The starting design was an 86-residue minibinder modelled against a glyoxalase from Avrilella dinanensis. It sat with its third strand alongside a strand of the target and its third helix against the neighbouring side chains.

Target sequence: MSNSSSLNLTVQSLKTFVPAKDYTIALEFYQAIGFELVWSNEQLSLMRCQNFSFLLQNFYEQTLAENFMMHLLVGYVDDWWQHLTRVSSQFSHPLQLTQPENRAWGMRDFTFVDPSGVLWRVASEL

Starting design: GEITRSEGYVTVSVTFRLNGMTTTVTIRLPADVSEEALEELQEMADKLEEAEEASEEDVEAFLKYAMENGADAEEMALAYPYIVGQ

The predicted pose of the binder on its target:
Amino acid sequence: MSNSSSLNLTVQSLKTFVPAKDYTIALEFYQAIGFELVWSNEQLSLMRCQNFSFLLQNFYEQTLAENFMMHLLVGYVDDWWQHLTRVSSQFSHPLQLTQPENRAWGMRDFTFVDPSGVLWRVASEL
Amino acid sequence: GEITRSEGYVTVSVTFRLNGMTTTVTIRLPADVSEEALEELQEMADKLEEAEEASEEDVEAFLKYAMENGADAEEMALAYPYIVGQ
């Protein structure tokens, strides 16, 4: 049944380049919410949470950042909300969080906006 | 290099100059990493930190040795050639 295709299309990673208005503040923020700084220089940082990562870049354009969206699928969205609420109360910049809500498309989610205007939607399956 | 012990893992952090930029790398090792491996990693980290400009060869050697000793650095190692070639 299986054919002998000669192509190898293995993908080993896929990453976004997330902008930062204030790179230092953004680095502090992502570490505070649970991303580890795996590799970093003045222009680019590899930010990892468990098995997933993105690249935080020291580059900012307002329209880019304010239209940039990230989706984080988690096991327990209410636990993530509690965690981020706690971090927000201690972080030097206000964090805009919504309340978790059940959605018609079968997810429970909330959003937050990072210090640069990047929107994150944190969700778990109902 | 800075070595930090936490519940279940050991963290090694090293800061060095690479291609004109200050670079920080943080690796996590299993808590059962041998003291011999940790001493070697510390020596490699010290060499990177002491150099005015770290060599790509020495960075690669550090990352490879860390992975041989259970570090979860595969993603960084796979991306490393593109990072240094920026």
């Amino acid at each position: 049944m299986s054919n002998s295709s000669s192509l190898n299309l293995t993908v080993q990673s896929l990453k976004t380049f997330v902008p930062a208005k204030d790179y230092t503040i953004a680095l502090e923020f992502y570490q505070a919410i649970g991303f580890e700084l795996v590799w970093s220089n003045e222009q680019l940082s590899l930010m990892r949470c468990q098995n997933f990562s993105f690249l935080l870049q020291n580059f900012y354009e307002q329209t880019l950042a304010e239209n940039f969206m990230m989706h984080l699928l988690v096991g327990y969205v209410d636990d993530w909300w509690q965690h981020l609420t706690r971090v927000s109360s201690q972080f030097s910049h206000p964090l805009q969080l919504t309340q978790p809500e059940n959605r018609a498309w079968g997810m429970r989610d909330f959003t937050f906006v990072d210090p640069s205007g990047v929107l994150w939607r944190v969700a778990s399956e109902l | 290099g800075e070595i930090t012990r936490s519940e279940g893992y050991v963290t090694v952090s090293v800061t060095f100059r690479l291609n004109g930029m200050t670079t920080t790398v943080t690796i996590r090792l299993p808590a059962d990493v041998s003291e011999e491996a940790l001493e070697e990693l510390q020596e490699m980290a010290d060499k990177l930190e002491e150099a005015e400009e770290a060599s790509e060869e020495d960075v690669e050697a550090f990352l490879k040795y860390a992975m041989e000793n259970g570090a979860d650095a595969e993603e960084m190692a796979l991306a490393y050639p593109y990072i240094v070639g920026q």

The binder's Thr24 and Thr26 made backbone-to-backbone hydrogen bonds with the target's Ser40 and Val38, as strands do in a sheet. Its Arg17, Arg28 and Glu75 formed salt bridges with the target's Glu42, Glu36 and Lys15, respectively, while its Thr23, Val25 and Ile83 gathered around the target's Trp39.

Every structure and binding effect described here was computed, and none was measured. Each design was compared with the parent sequence, meaning the best one up to that point.

## Design 1: strand and helix

With M21D, T24I, R28Y and E75Q, the design was expected to be a weaker binder. It could not be placed reliably on the target. The replacements removed the charges that binder residues 28 and 75 had paired with the target's Glu36 and Lys15. Losing those salt bridges may have hurt, though no replacement could be singled out.

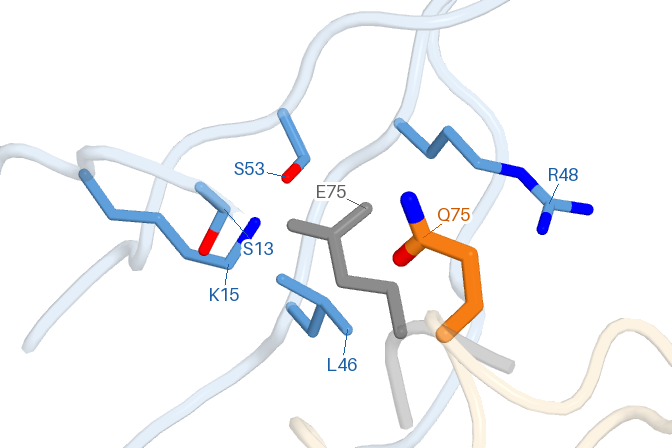
E75Q near the target's Lys15, Arg48 and Ser53, with the old side chain gray, the new one orange and target residues blue. In every panel, a dashed line is a polar contact in that particular model; the description keeps to bonds found in a majority of the models.

## Design 2: the C-terminal end

D72E, L78R, I83T and Q86H together gave what was expected to be a weaker binder. Its position on the target was uncertain. The binder's Ile83 had rested against the target's Trp39, and the smaller, polar threonine may have suited that ring less well, but three other replacements came with it.

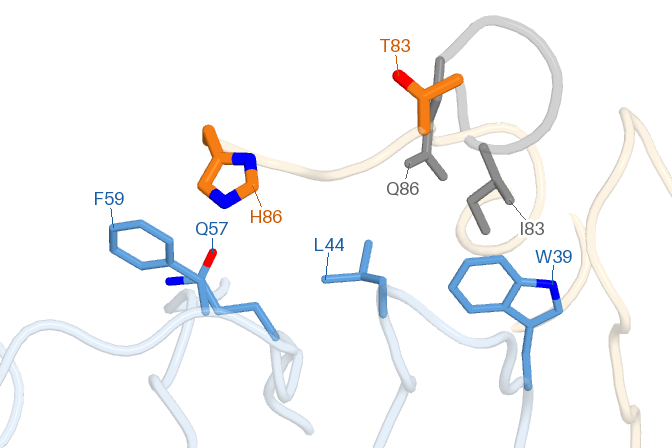
I83T and Q86H laid onto the parent's pose, near the target's Trp39, Leu44, Gln57 and Phe59.

## Design 3: position 26

T26N, in the third strand, was expected to make a much stronger binder. Asn26 kept threonine's backbone pairing with the target's Val38 and added a hydrogen bond to the backbone of Leu37. Asparagine's amide reaches farther than threonine's hydroxyl, which probably let it meet the exposed strand edge.

The helix gained contacts too: the binder's Glu74 hydrogen-bonded to the target's Ser13, while Glu75 settled against Val38 and made a backbone hydrogen bond with Trp39. This became the parent sequence.

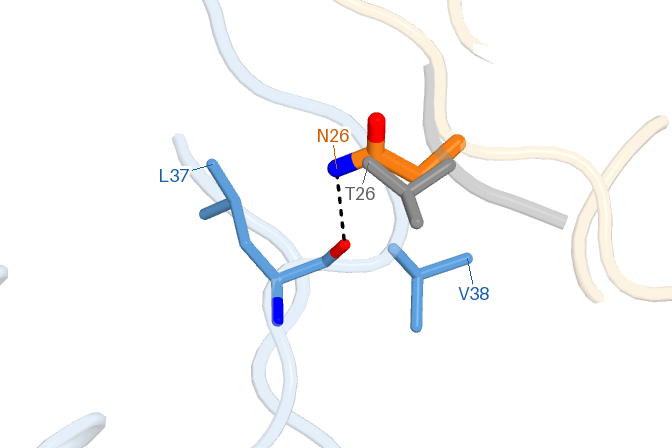
T26N beside the target's Leu37 and Val38.

## Design 4: position 9

Y9S left the expected binding about the same. Tyr9, in the binder's second strand, had only grazed the target's Glu36, and serine made no lasting contact. The ring apparently contributed little, and the parent was retained.

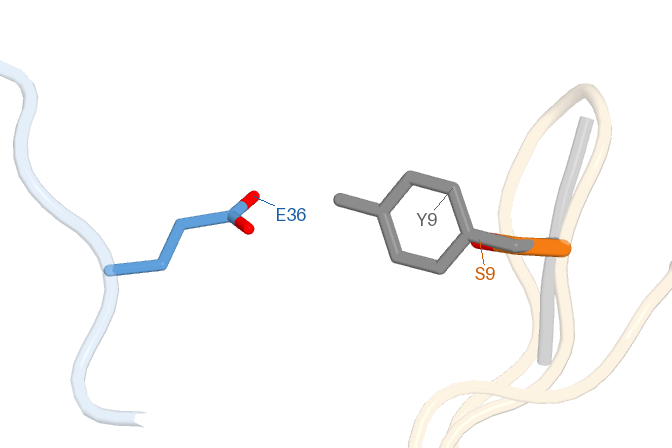
Y9S near the target's Glu36.

## Design 5: positions 23, 26, 75 and 82

A much weaker binder was expected from T23V, N26D, E75R and Y82F. No dependable pose emerged. In the parent, the binder's Glu75 had now been paired with the target's Arg48, so arginine would have put two positive charges together. Aspartate at 26 also lacked asparagine's hydrogen-bond donor. Either could have contributed.

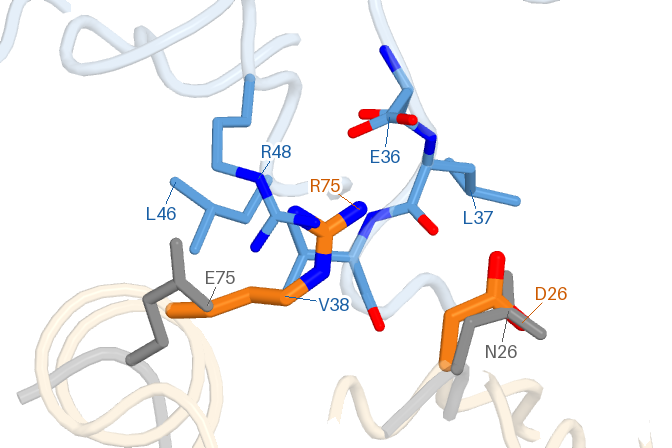
E75R and N26D laid onto the parent's pose, with the target's Glu36, Leu37, Val38 and Arg48.

## Design 6: position 23

The T23L design was expected to be a weaker binder. Leucine, like threonine, only brushed the target's Ser40 and Asn41. Elsewhere the binder gained a salt bridge from Arg17 to Glu42, but Glu75 and Leu78 lost their contacts with the target's Trp39. The larger strand residue may have nudged the helix away.

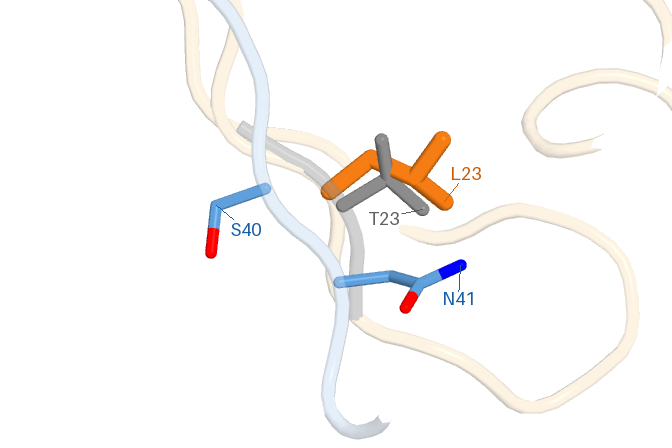
T23L beside the target's Ser40 and Asn41.

## Design 7: positions 23, 25, 74 and 78

Combining T23I, V25K, E74H and L78F produced a design expected to be a much weaker binder. Its placement was unreliable. The binder's Val25 and Leu78 had both lain against the target's Trp39, where a charged lysine and a bulkier phenylalanine may have fitted poorly. The Glu74 side chain that had bonded to Ser13 was also gone.

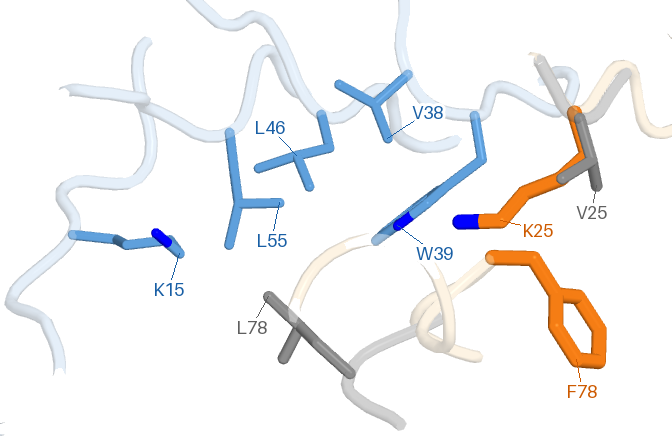
L78F and V25K laid onto the parent's pose, around the target's Lys15, Trp39 and Leu46.

## Design 8: positions 22 and 74 to 76

T22H, E74Y, E75Q and M76V were together expected to yield a much weaker binder. The model found no convincing arrangement for the pair. Both helix glutamates, which had engaged the target's Ser13 and Arg48, were replaced by neutral residues. That was a plausible cause, though inseparable from the other replacements.

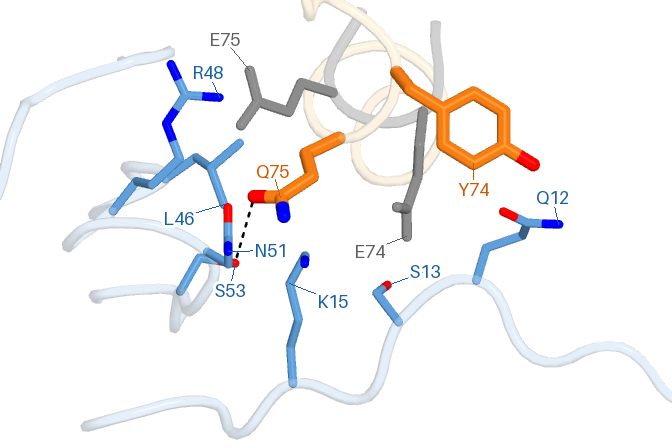
E75Q and E74Y near the target's Ser13, Lys15 and Arg48.

## Design 9: position 14

V14T was expected to give a stronger binder. Neither residue at this second-strand position made sustained contact with the target. Contact with the target's Trp39 passed from the binder's Val25 to its Ile83, suggesting a small rearrangement, but the contacts did not clearly explain the gain. The replacement was carried forward.

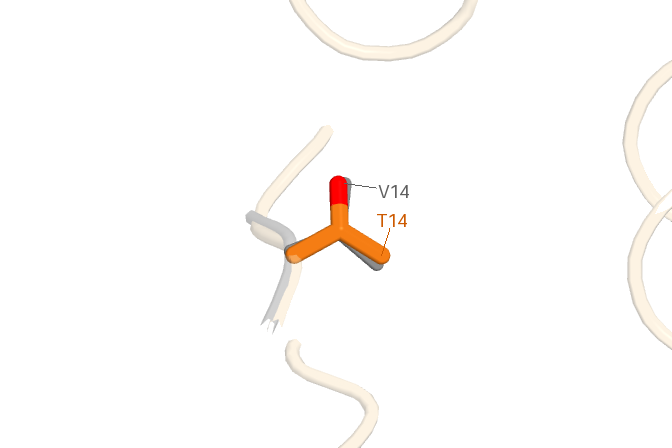
V14T, with no target residue close enough to draw.

## Design 10: position 83

With I83L, a stronger binder was expected. Isoleucine, in the third helix, had touched the target's Trp39, while leucine touched both Trp39 and Asn41. Leucine is similarly hydrophobic but branches farther from the backbone, which probably fitted this surface better. It joined the parent sequence.

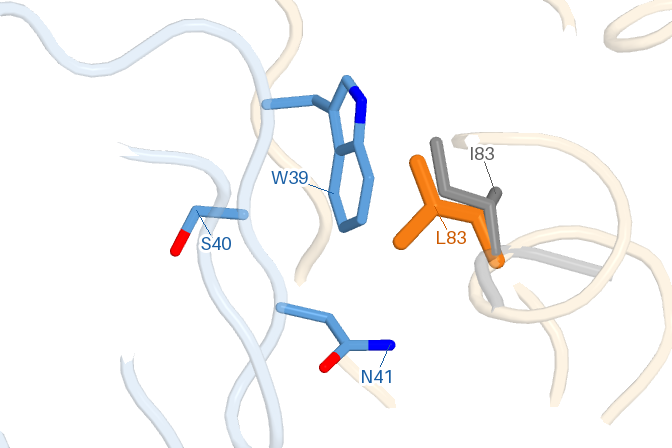
I83L beside the target's Trp39, Ser40 and Asn41.

## Design 11: position 23 again

T23V alone made little difference to predicted binding. Valine, close to threonine in size and shape, kept the same faint contact with the target's Ser40 and Asn41. Together with the leucine result, this suggested that size mattered more here than the hydroxyl. The parent kept threonine.

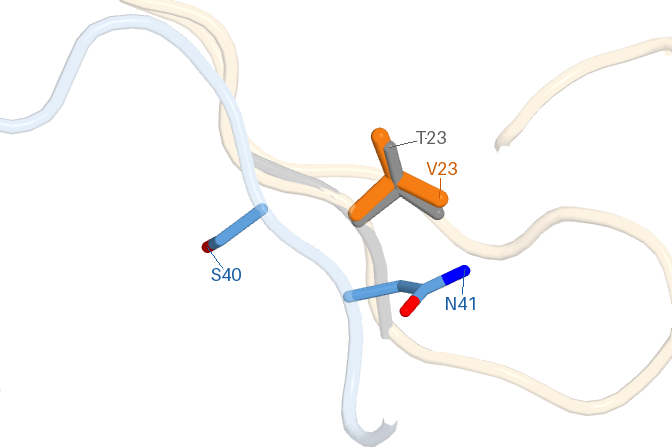
T23V beside the target's Ser40 and Asn41.

## Design 12: position 74

The E74L design was expected to be a much weaker binder. Glutamate had made a hydrogen bond with the target's Ser13 and a salt bridge with Lys15. Leucine could make neither and leaned against Gln12 instead. The binder's Glu75 also lost contact with Val38, and Leu78 with Lys15 and Trp39, so the glutamate probably helped seat the helix.

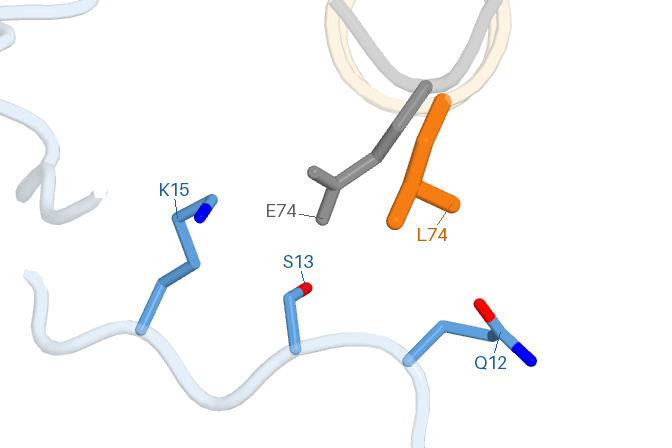
E74L among the target's Gln12, Ser13 and Lys15.

## Design 13: position 17

Expected binding hardly moved with R17Q. In this parent, the binder's Arg17 only just reached the target's Glu42, and glutamine made no persistent contact. The salt bridge seen in some models was apparently dispensable. Arginine stayed.

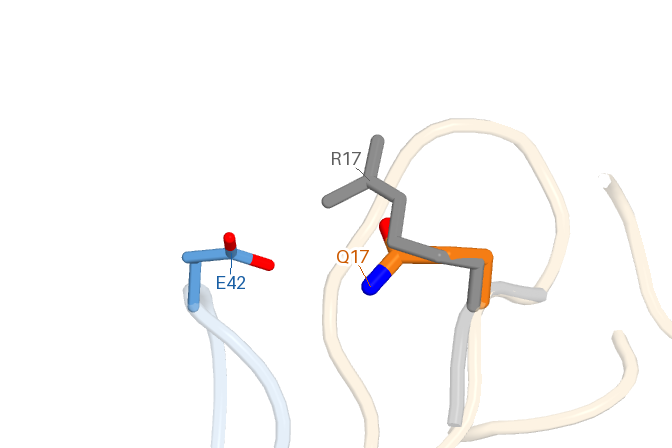
R17Q near the target's Glu42.

## Design 14: position 60

E60K, in the second helix, was expected to make a stronger binder. Neither side chain engaged the target, so the contacts offered no explanation. Reversing the charge may have affected the binder's own fold or overall electrostatics. Lys60 was carried forward.

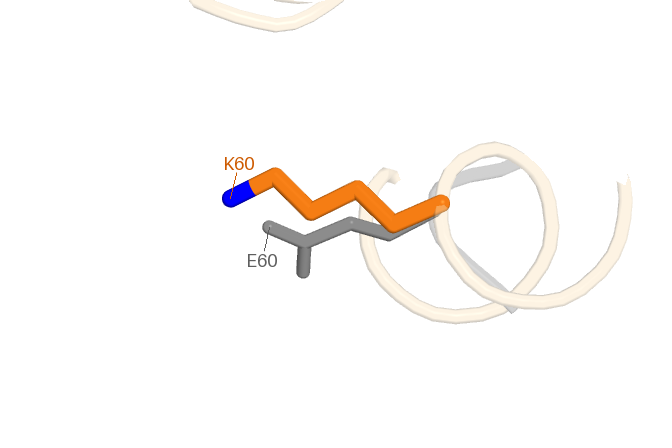
E60K, with no target residue close enough to draw.

## Design 15: positions 6, 23, 27 and 81

S6E, T23V, I27A and P81L gave a design expected to be a stronger binder. Binder positions 27 and 81 remained out of contact, Val23 still skimmed the target's Ser40 and Asn41, and Glu6 came near the like-charged Glu36. The binder's Met21 gained contact with Gln43, while Glu74 lost close contact with Ser13, and Leu78 with Lys15.

These shifts did not account for the gain. Removing a proline may have steadied the third helix, but that was not tested alone. All four replacements entered the parent sequence.

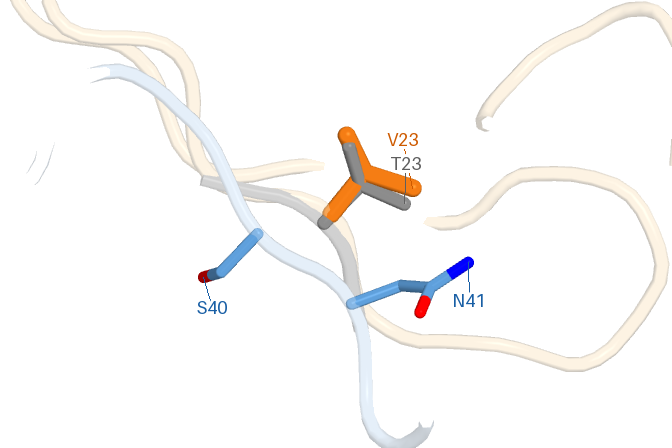
T23V beside the target's Ser40 and Asn41.

## Design 16: position 75

A much weaker binder was expected from E75W. Tryptophan kept the contacts with the target's Val38 and Leu46 and the backbone hydrogen bond with Trp39, but lost the salt bridge and packing with Arg48. Although the binder's Glu6 no longer sat near the like-charged Glu36, that did not compensate. The negative charge at 75 seemed to matter more than added hydrophobic bulk.

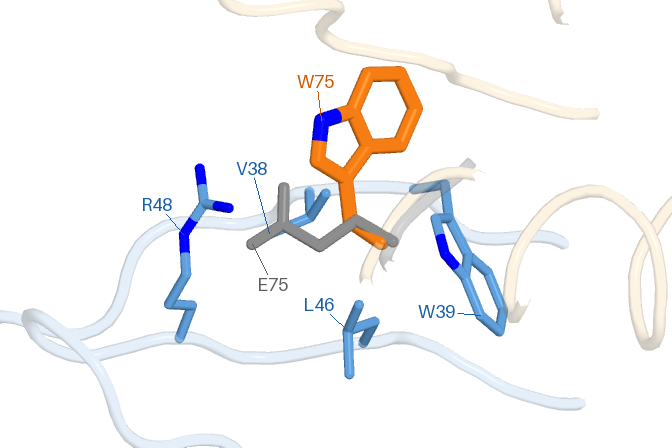
E75W among the target's Val38, Trp39, Leu46 and Arg48.

## What the predictions favored

The best overall was design 15, carrying S6E, V14T, T23V, T26N, I27A, E60K, P81L and I83L. It had a confidently modelled interface and was expected to be a much stronger binder than the starting design.

Final design: GEITREEGYVTVSTTFRLNGMTVTVNARLPADVSEEALEELQEMADKLEEAEEASEEDVKAFLKYAMENGADAEEMALAYLYLVGQ

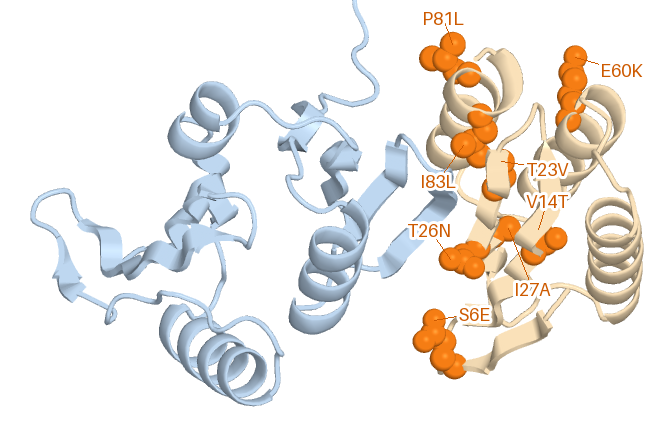
The final complex, with the target pale blue, the binder pale orange and side chains that differ from the start as orange spheres.

The predictions favored a binder strand paired with the target's Val38 and Ser40 through positions 26 and 24, with asparagine at 26 adding a bond to the Leu37 backbone. They also favored hydrophobic cover for the target's Trp39, supplied by the binder's Leu78, Ala79, Tyr82 and Leu83, with leucine preferred to isoleucine at 83.

On the helix, they favored glutamates at 74 and 75, facing the target's Ser13, Lys15 and Arg48. Position 23 suited a small threonine or valine, while positions 9 and 17 tolerated smaller polar residues. The clearest things to avoid were a hydrophobic replacement for either helix glutamate and extra bulk at 23.